The starting design is a 91-residue minibinder that lays two helices against a bacterial aminoglycoside 6'-N-acetyltransferase.

Target: MEKGISPIITLRPATIDDLKLLLYWDTQQHVIDCDPSEDWNWEFELGRAPVWREQLVSELQGEPIGFIQIIDPYYEETHYWGMVEPNKRAIDIWIGEEKNLNKGYGSFMMKLAILRCFANPEVTGILVDPLKSNHKAHRFYERLGFEWRQERVFDQSVCYVYELRKMQLALIPQALNKLGILYSTN

Starting design: MIDIDKYLTPEEVKEVDKILEKIVDILIEEMDEVEEELDKLAEEYRKKGKWTEKEKREFLRKFDKYAKLFLLLQNVVRYMNERKKLRKKRQ

Here is the predicted structure of the unmutated complex.
Amino acid sequence: MEKGISPIITLRPATIDDLKLLLYWDTQQHVIDCDPSEDWNWEFELGRAPVWREQLVSELQGEPIGFIQIIDPYYEETHYWGMVEPNKRAIDIWIGEEKNLNKGYGSFMMKLAILRCFANPEVTGILVDPLKSNHKAHRFYERLGFEWRQERVFDQSVCYVYELRKMQLALIPQALNKLGILYSTN
Amino acid sequence: MIDIDKYLTPEEVKEVDKILEKIVDILIEEMDEVEEELDKLAEEYRKKGKWTEKEKREFLRKFDKYAKLFLLLQNVVRYMNERKKLRKKRQ
């Protein structure tokens, strides 16, 4: 008997066609709460493609559900991360609409981003900087195998810095399982 | 993205859909097999707290294979999604 394909989350480049959607997502309170000081300047930034950055839309069966930015913090032009070793990546991630929260989508999106980063064999580690006050993000990253490194202030926001090194993937037994395929596994 | 479906009969479009779905199933099965192998190596690491150099090379080799399958799967699924979008625009 034929069974249809399980829903698969995919990542694609964000383009100017996403402008209205990304502006709309910026108004969502749960997005604001993750980074209240962020101005994405979408109209300008979607028109350029610096080599140190990927801006990605995550889709569920072709429908946009969230956003991922991956940067190379060594080359990132504002030096937000300051002095950092080469061959790292830093990830920002959110789900756009409240109705899509708490469905495991964030976990799958992050797993896809992790695998995308480590698919480049030179990449050794991934950094994230959730707000210190964002306890849900702390638990989320810790479940994925990220390890706390330090508390740090970024542009007046107090954050925790977490890192996942490539060899730590051996510590995430179910992290690789069914990447990009949604199952009821919570 | 190339809209190949405008050059195909409706029957041919359905045949392409089935082939792409089969390719996705094959890729998922291959990824599941590699993932099982990676999980075995990960379990040895958790039990021993370290790997031999052979185990480390094998983990990295299998991870590179898994990453290539992942990128291919992502591209196939994106293509399938874009074909559906283009068909809706033509209709």
């Amino acid at each position: 008997m034929e069974k249809g394909i399980s829903p698969i989350i995919t990542l694609r480049p964000a383009t100017i066609d996403d402008l209205k959607l990304l502006l709309y997502w910026d108004t969502q309170q749960h997005v604001i709460d993750c980074d209240p000081s962020e101005d994405w300047n979408w109209e300008f930034e979607l028109g350029r493609a610096p080599v140190w950055r990927e801006q990605l839309v995550s889709e569920l069966q072709g429908e946009p559900i969230g956003f991922i930015q991956i940067i190379d913090p060594y080359y990132e032009e504002t030096h937000y991360w300051g002095m950092v070793e080469p061959n790292k990546r830093a990830i920002d991630i959110w789900i756009g609409e409240e109705k899509n929260l708490n469905k495991g989508y964030g976990s799958f999106m992050m797993k896809l981003a992790i695998l995308r980063c480590f698919a480049n064999p030179e990449v050794t580690g991934i950094l994230v900087d959730p707000l210190k006050s964002n306890h849900k993000a702390h638990r989320f990253y810790e479940r994925l195998g990220f390890e706390w490194r330090q508390e740090r202030v970024f542009d007046q926001s107090v954050c925790y810095v977490y890192e996942l090194r490539k060899m730590q993937l051996a510590l995430i037994p179910q992290a690789l399982n069914k990447l990009g395929i949604l199952y009821s596994t919570n | 993205m190339i809209d190949i479906d405008k050059y195909l009969t409706p029957e041919e479009v359905k045949e392409v859909d089935k082939i792409l779905e089969k390719i996705v199933d094959i890729l998922i099965e291959e990824m599941d097999e590699v993932e099982e192998e990676l999980d075995k190596l990960a379990e040895e690491y958790r039990k021993k707290g370290k790997w031999t150099e052979k185990e480390k090379r094998e983990f990295l080799r299998k991870f590179d294979k898994y990453a290539k399958l992942f990128l291919l799967l992502q591209n196939v699924v994106r293509y399938m999604n874009e074909r559906k979008k283009l068909r809706k625009k033509r209709q």

Binder F59, F63 and F70 lie along a largely nonpolar target surface that includes L112, L115, F118, L169 and A170. Binder E35, R46 and Q74 hydrogen-bond to the target's backbone. All structures and outcomes here are model predictions, untested by experiment.

The first mutant changes D to T at position 39, R to A at 46, F to Y at 59 and Y to W at 66. D39 has no steady contact, R46 and Y66 hydrogen-bond to the backbone of target A170 and L176 respectively, and F59 rests on target L169 and A170. This variant is predicted to be a severely compromised binder, so the starting design remains the parent sequence. Both hydrogen bonds disappear, a plausible cost, though no substitution is tested alone.

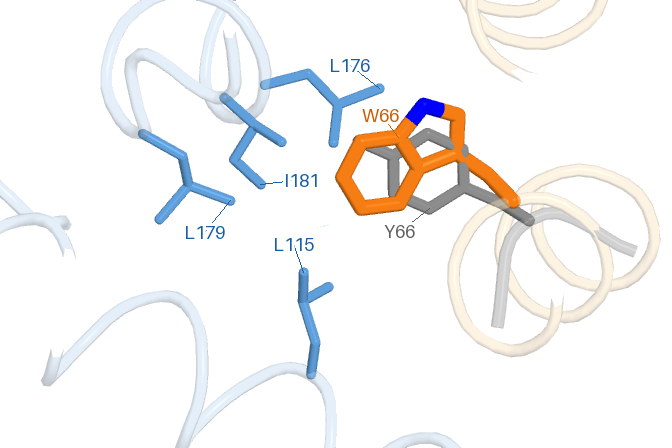
Y to W at position 66 near target L115 and L176, with the old side chain gray, the new one orange and target residues blue. The close-ups each come from a single predicted structure, whose polar contacts are dashed; only those that persist from model to model count as bonds in the text.

Q to E at position 74 replaces a hydrogen-bond partner of the target's I9 and L11 backbone. Placed in the parent sequence, it shifts predicted binding very unfavorably and is dropped. E74 keeps the L11 bond and gains a salt bridge to target R116, but the pose moves. Losing the amide's hydrogen-bond donor may outweigh the new charge pair.

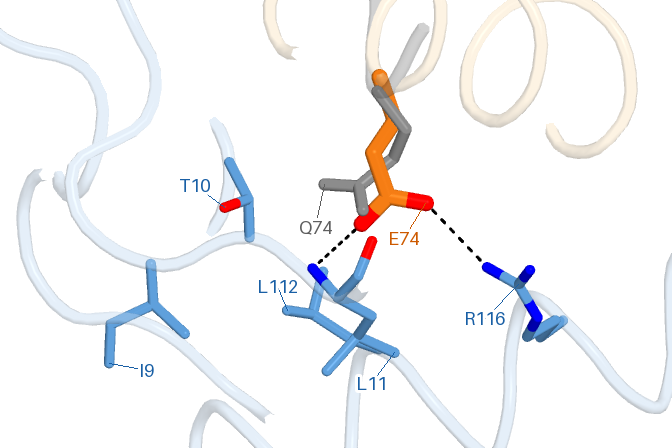
Q to E at position 74, with target I9, L11 and R116.

F to S at position 70 removes a ring lying against target L112, L115 and R116. The result is a tighter predicted binder, which becomes the parent sequence. S70 touches only L115, while binder A67 and Q74 now reach target L115 and L112 respectively. The smaller side chain probably lets the helix settle against the target.

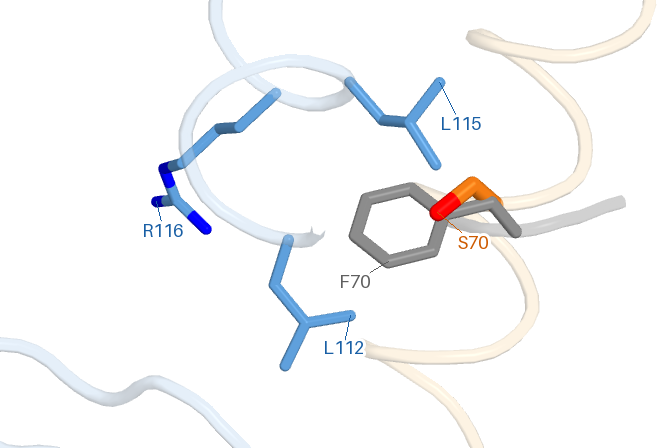
F to S at position 70, with target L112, L115 and R116.

D to Q at position 64 replaces an aspartate that forms a salt bridge with target K166. For predicted binding this is inconsequential, and D64 stays. Q64 hydrogen-bonds to the backbone of target F118 and A119, which may offset the lost bridge.

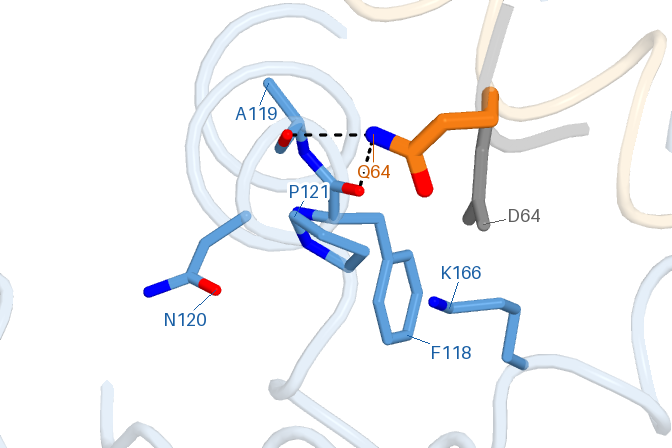
D to Q at position 64, with target F118, A119 and K166.

S to L at position 70 enlarges the side chain facing target L115. In the model this seems to diminish affinity, so serine is kept. L70 adds contact with target L112, but binder E35 loses target L176. With both leucine and phenylalanine behind serine, bulk here apparently hinders the fit.

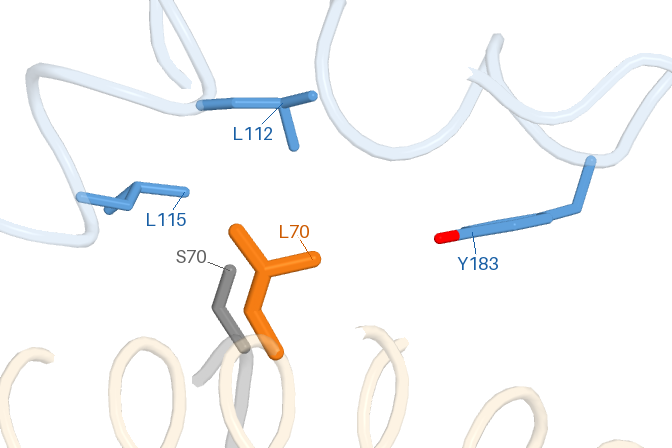
S to L at position 70, with target L112 and L115.

Another mutant combines A to S at position 42, L to S at 71, N to R at 81 and E to R at 82. A42 sits on target A170 and L71 on target R116 and A119, while the other two only graze the target. Binding is expected to decrease sharply relative to the parent sequence, which is retained. The binder adopts a different pose, with the serines out of contact and the arginines pairing with target D35 and E38. Lost nonpolar contact and attraction to this acidic patch could both contribute.

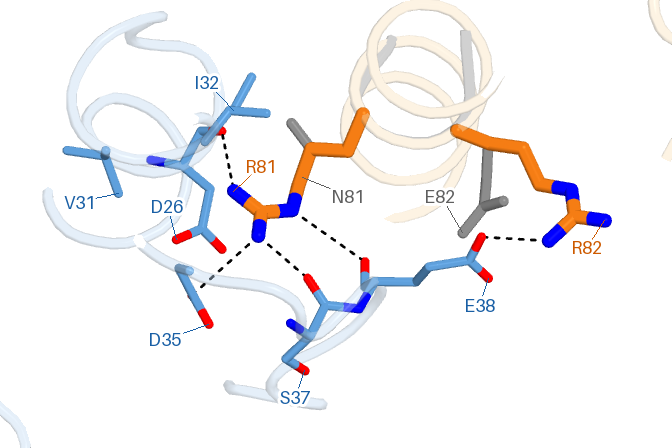
N to R at position 81 and E to R at 82, with the binders superimposed, near target D26, D35 and E38.

Next come F to Y at position 59, A to I at 67, L to N at 71 and R to Q at 78. On the target, F59 touches M167 and A170, A67 touches L115, F118 and A119, L71 touches R116 and A119, and R78 touches R12. The variant is a compromised binder in the prediction and is set aside. Y59 keeps its partners and Q78 hydrogen-bonds to target T10, but I67 loses L115 and N71 barely reaches A119. Poorer packing along this helix is a likely cause.

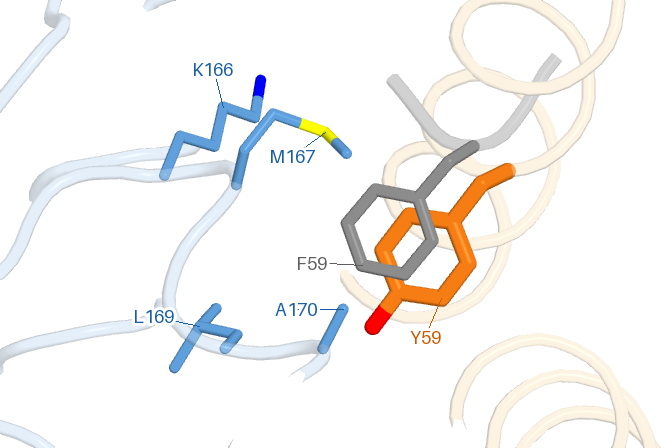
F to Y at position 59, with target M167 and A170.

The next mutant carries I to L at position 28, Y to F at 45, L to I at 60 and R to N at 78. I28 contacts target I5 and Y183, Y45 target L171, L60 target K166 and M167, and R78 target R12. Together the substitutions shift predicted binding favorably, and all four enter the parent sequence. The nonpolar contacts largely persist, and N78 adds a hydrogen bond to the target's L11 backbone. That bond and the removal of a positive charge beside R12 may help, but neither is isolated.

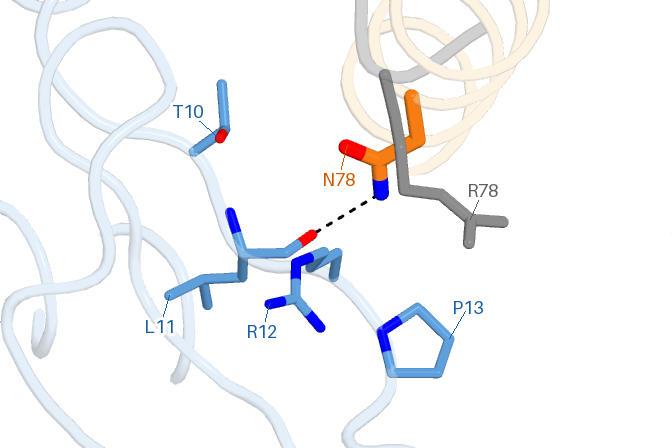
R to N at position 78, with target L11 and R12.

D to S at position 64 alters the partner of target K166. The resulting binder is predicted to be looser than the parent sequence, so D64 stays. Serine only brushes its surroundings and seems too short to replace the salt bridge with backbone bonds, as glutamine does.

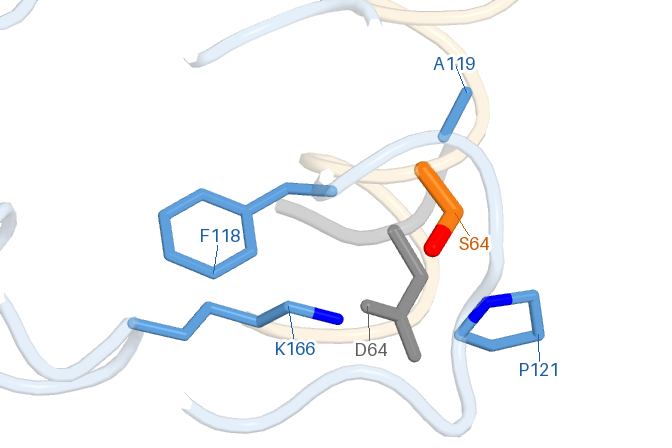
D to S at position 64, with target F118, A119 and K166.

E to A at position 21 trims a residue that grazes target I5. This is inconsequential for modelled binding and is not adopted. A21 has no steady contact, and there was probably little to lose at this edge.

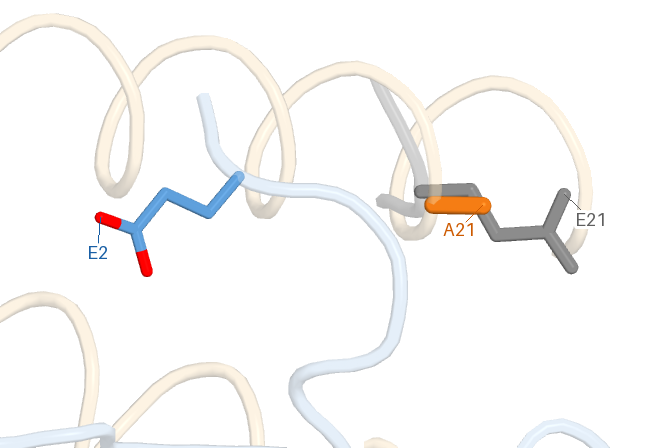
E to A at position 21, with target E2.

A further mutant has E to W at position 21, D to L at 39, R to V at 46 and Q to W at 74. E21 and D39 are peripheral, R46 hydrogen-bonds to the target's A170 backbone, and Q74 now bonds to target R116 and the L112 backbone. The set seems to diminish predicted affinity greatly and is discarded. All four new residues touch the target, with W74 spreading across P7, I9, T10, L112 and I181. The hydrogen bonds from 46 and 74 vanish, however, as does the salt bridge from binder K85 to target E59. Added greasy contact apparently fails to replace them.

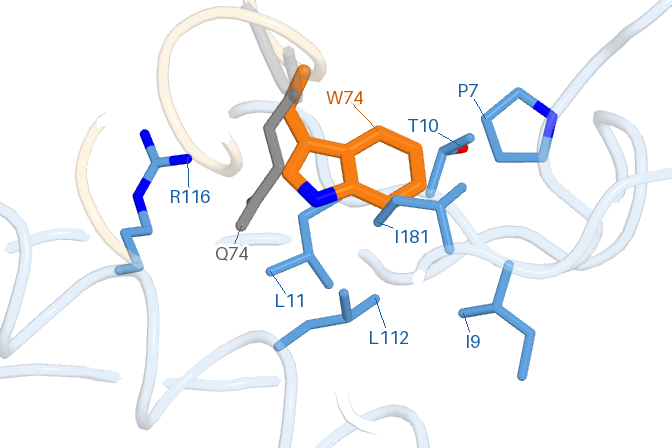
Q to W at position 74, with target P7, I9, L112 and R116.

L to M at position 73 changes a residue resting on target Y183. Binding is expected to stay level with the parent sequence, which keeps L73. Methionine leans on target I181 instead, seemingly an even exchange of nonpolar contacts.

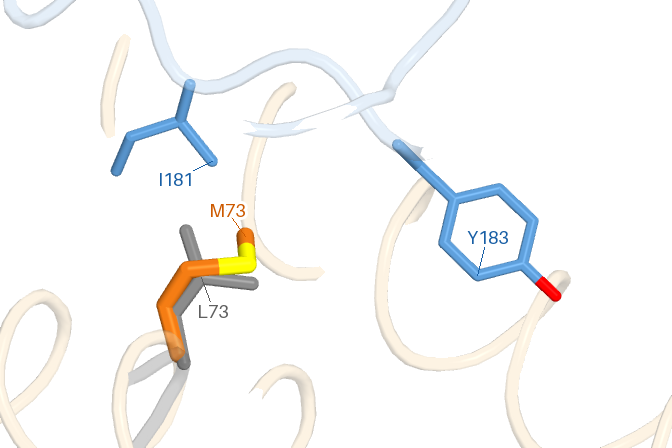
L to M at position 73, with target I181 and Y183.

Then come A to F at position 42, F to Y at 45, F to Y at 63 and K to P at 85. A42 and F45 meet target A170 and L171, F63 nestles among target L115, F118, K166 and L169, and K85 pairs with target E59. This variant is predicted to be a badly compromised binder and is dropped. No reliable pose emerges, so contacts cannot explain the loss. Crowding at 42, a buried hydroxyl at 63 and a helix-breaking proline are all candidates.

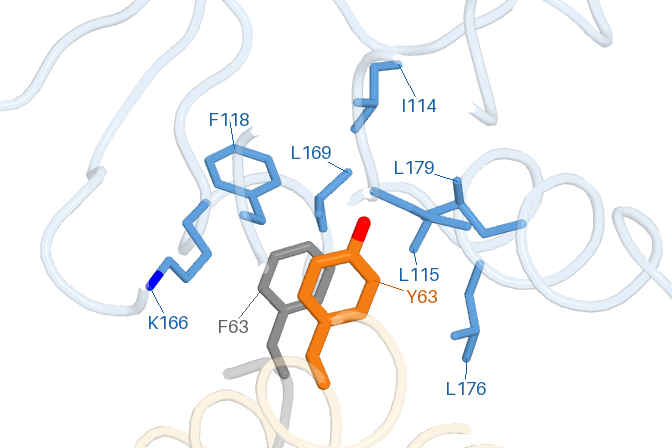
F to Y at position 63, with target L115, F118 and L169.

Another set is E to D at position 35, D to E at 64, L to N at 71 and N to D at 78. E35 and N78 bond to the backbone of target N177 and L11 respectively, D64 pairs with target K166, and L71 covers target R116 and A119. In the parent sequence, these shift predicted binding very unfavorably and are not kept. The model cannot place the binder with confidence, though altered reach and lost nonpolar contact might matter.

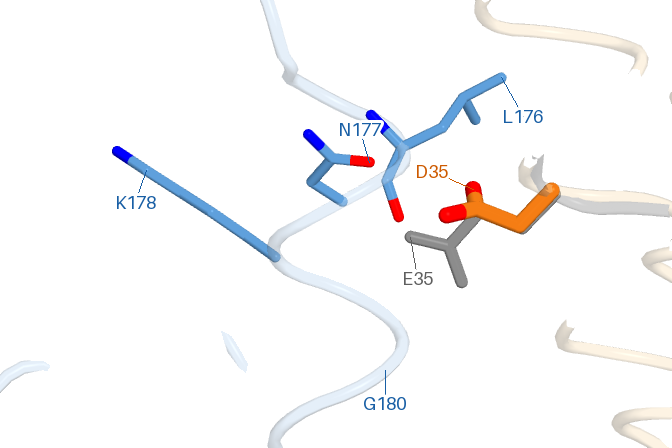
E to D at position 35, superimposed on the parent pose, with target L176 and N177.

Next are L to F at position 28, I to L at 60, Y to S at 66 and N to L at 81. On the target, L28 meets I5 and Y183, I60 meets M167, Y66 covers L115 and L179, and N81 skims T10. The binder is predicted to be far looser, and the parent sequence stands. With the pose uncertain, losing the ring at 66 is only a possible explanation.

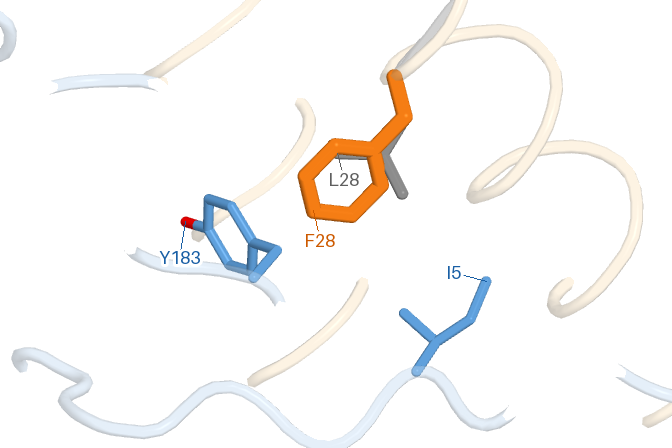
L to F at position 28, superimposed on the parent pose, with target I5 and Y183.

E to Q at position 35, R to S at 46, Q to L at 74 and N to R at 78 replace residues bonded to the backbone of target N177, A170, L112 and L11, respectively. For predicted binding the combination is very harmful, and it is left out. There is no dependable pose to inspect, but disturbing these polar anchors together may be too much.

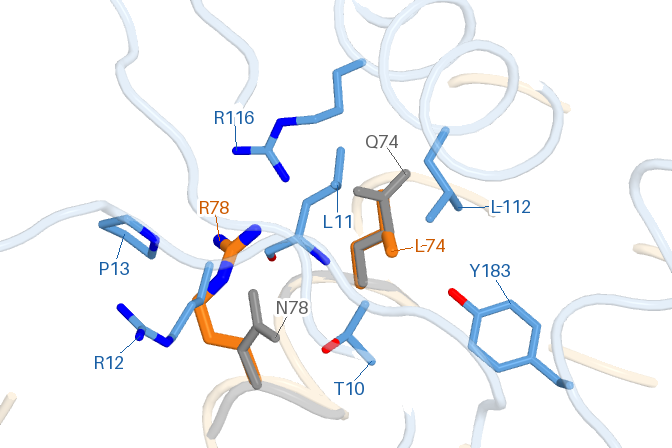
Q to L at position 74 and N to R at 78, superimposed on the parent pose, with target L11, R12, L112 and R116.

D to N at position 39 neutralizes a residue that brushes target L176 and N177. It seems to leave predicted affinity intact, and D39 is retained. N39 only grazes L176, suggesting that this charge matters little.

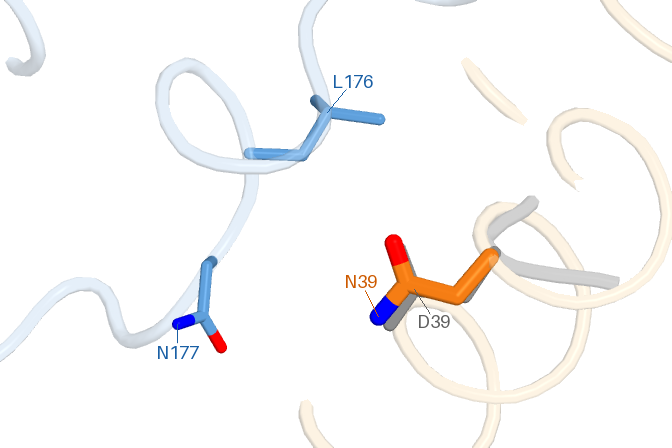
D to N at position 39, with target L176 and N177.

The best design overall carries F to S at position 70, I to L at 28, Y to F at 45, L to I at 60 and R to N at 78. It is predicted to bind far better than the starting design, with a confidently modelled interface.

Final design: MIDIDKYLTPEEVKEVDKILEKIVDILLEEMDEVEEELDKLAEEFRKKGKWTEKEKREFIRKFDKYAKLSLLLQNVVNYMNERKKLRKKRQ

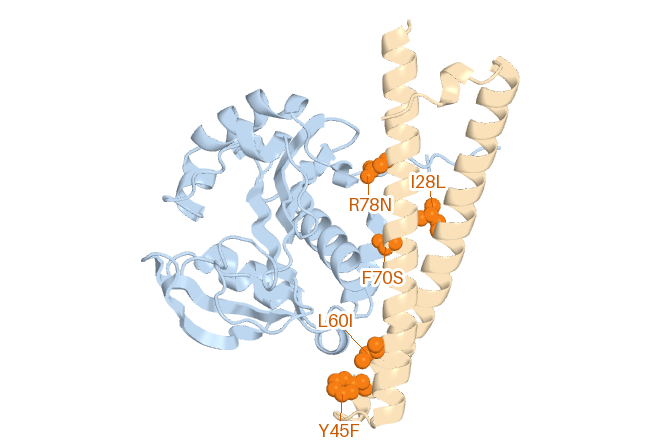
The final complex, with the target pale blue, the binder pale orange and side chains that differ from the start as orange spheres.

Against this target, the predictions favor a nonpolar binder face, with F45, W51, F59, I60, F63, Y66 and L71 covering the target surface around L115, F118, A119 and M167 to L171. They favor small residues where the helices approach closely, most clearly serine at binder position 70, and possibly alanine at 42 and 67. Around this face, they favor glutamine at 74 and a side chain at 64 that either pairs with target K166 or reaches the nearby backbone. Binder E35, R46 and N78 supply further backbone hydrogen bonds, although these are tested only in combinations. Binder positions 21, 39 and 73 tolerate the single substitutions tried. The predictions argue against bulk at 70, glutamate at 74, serine at 64, and trading several polar anchors for nonpolar contact.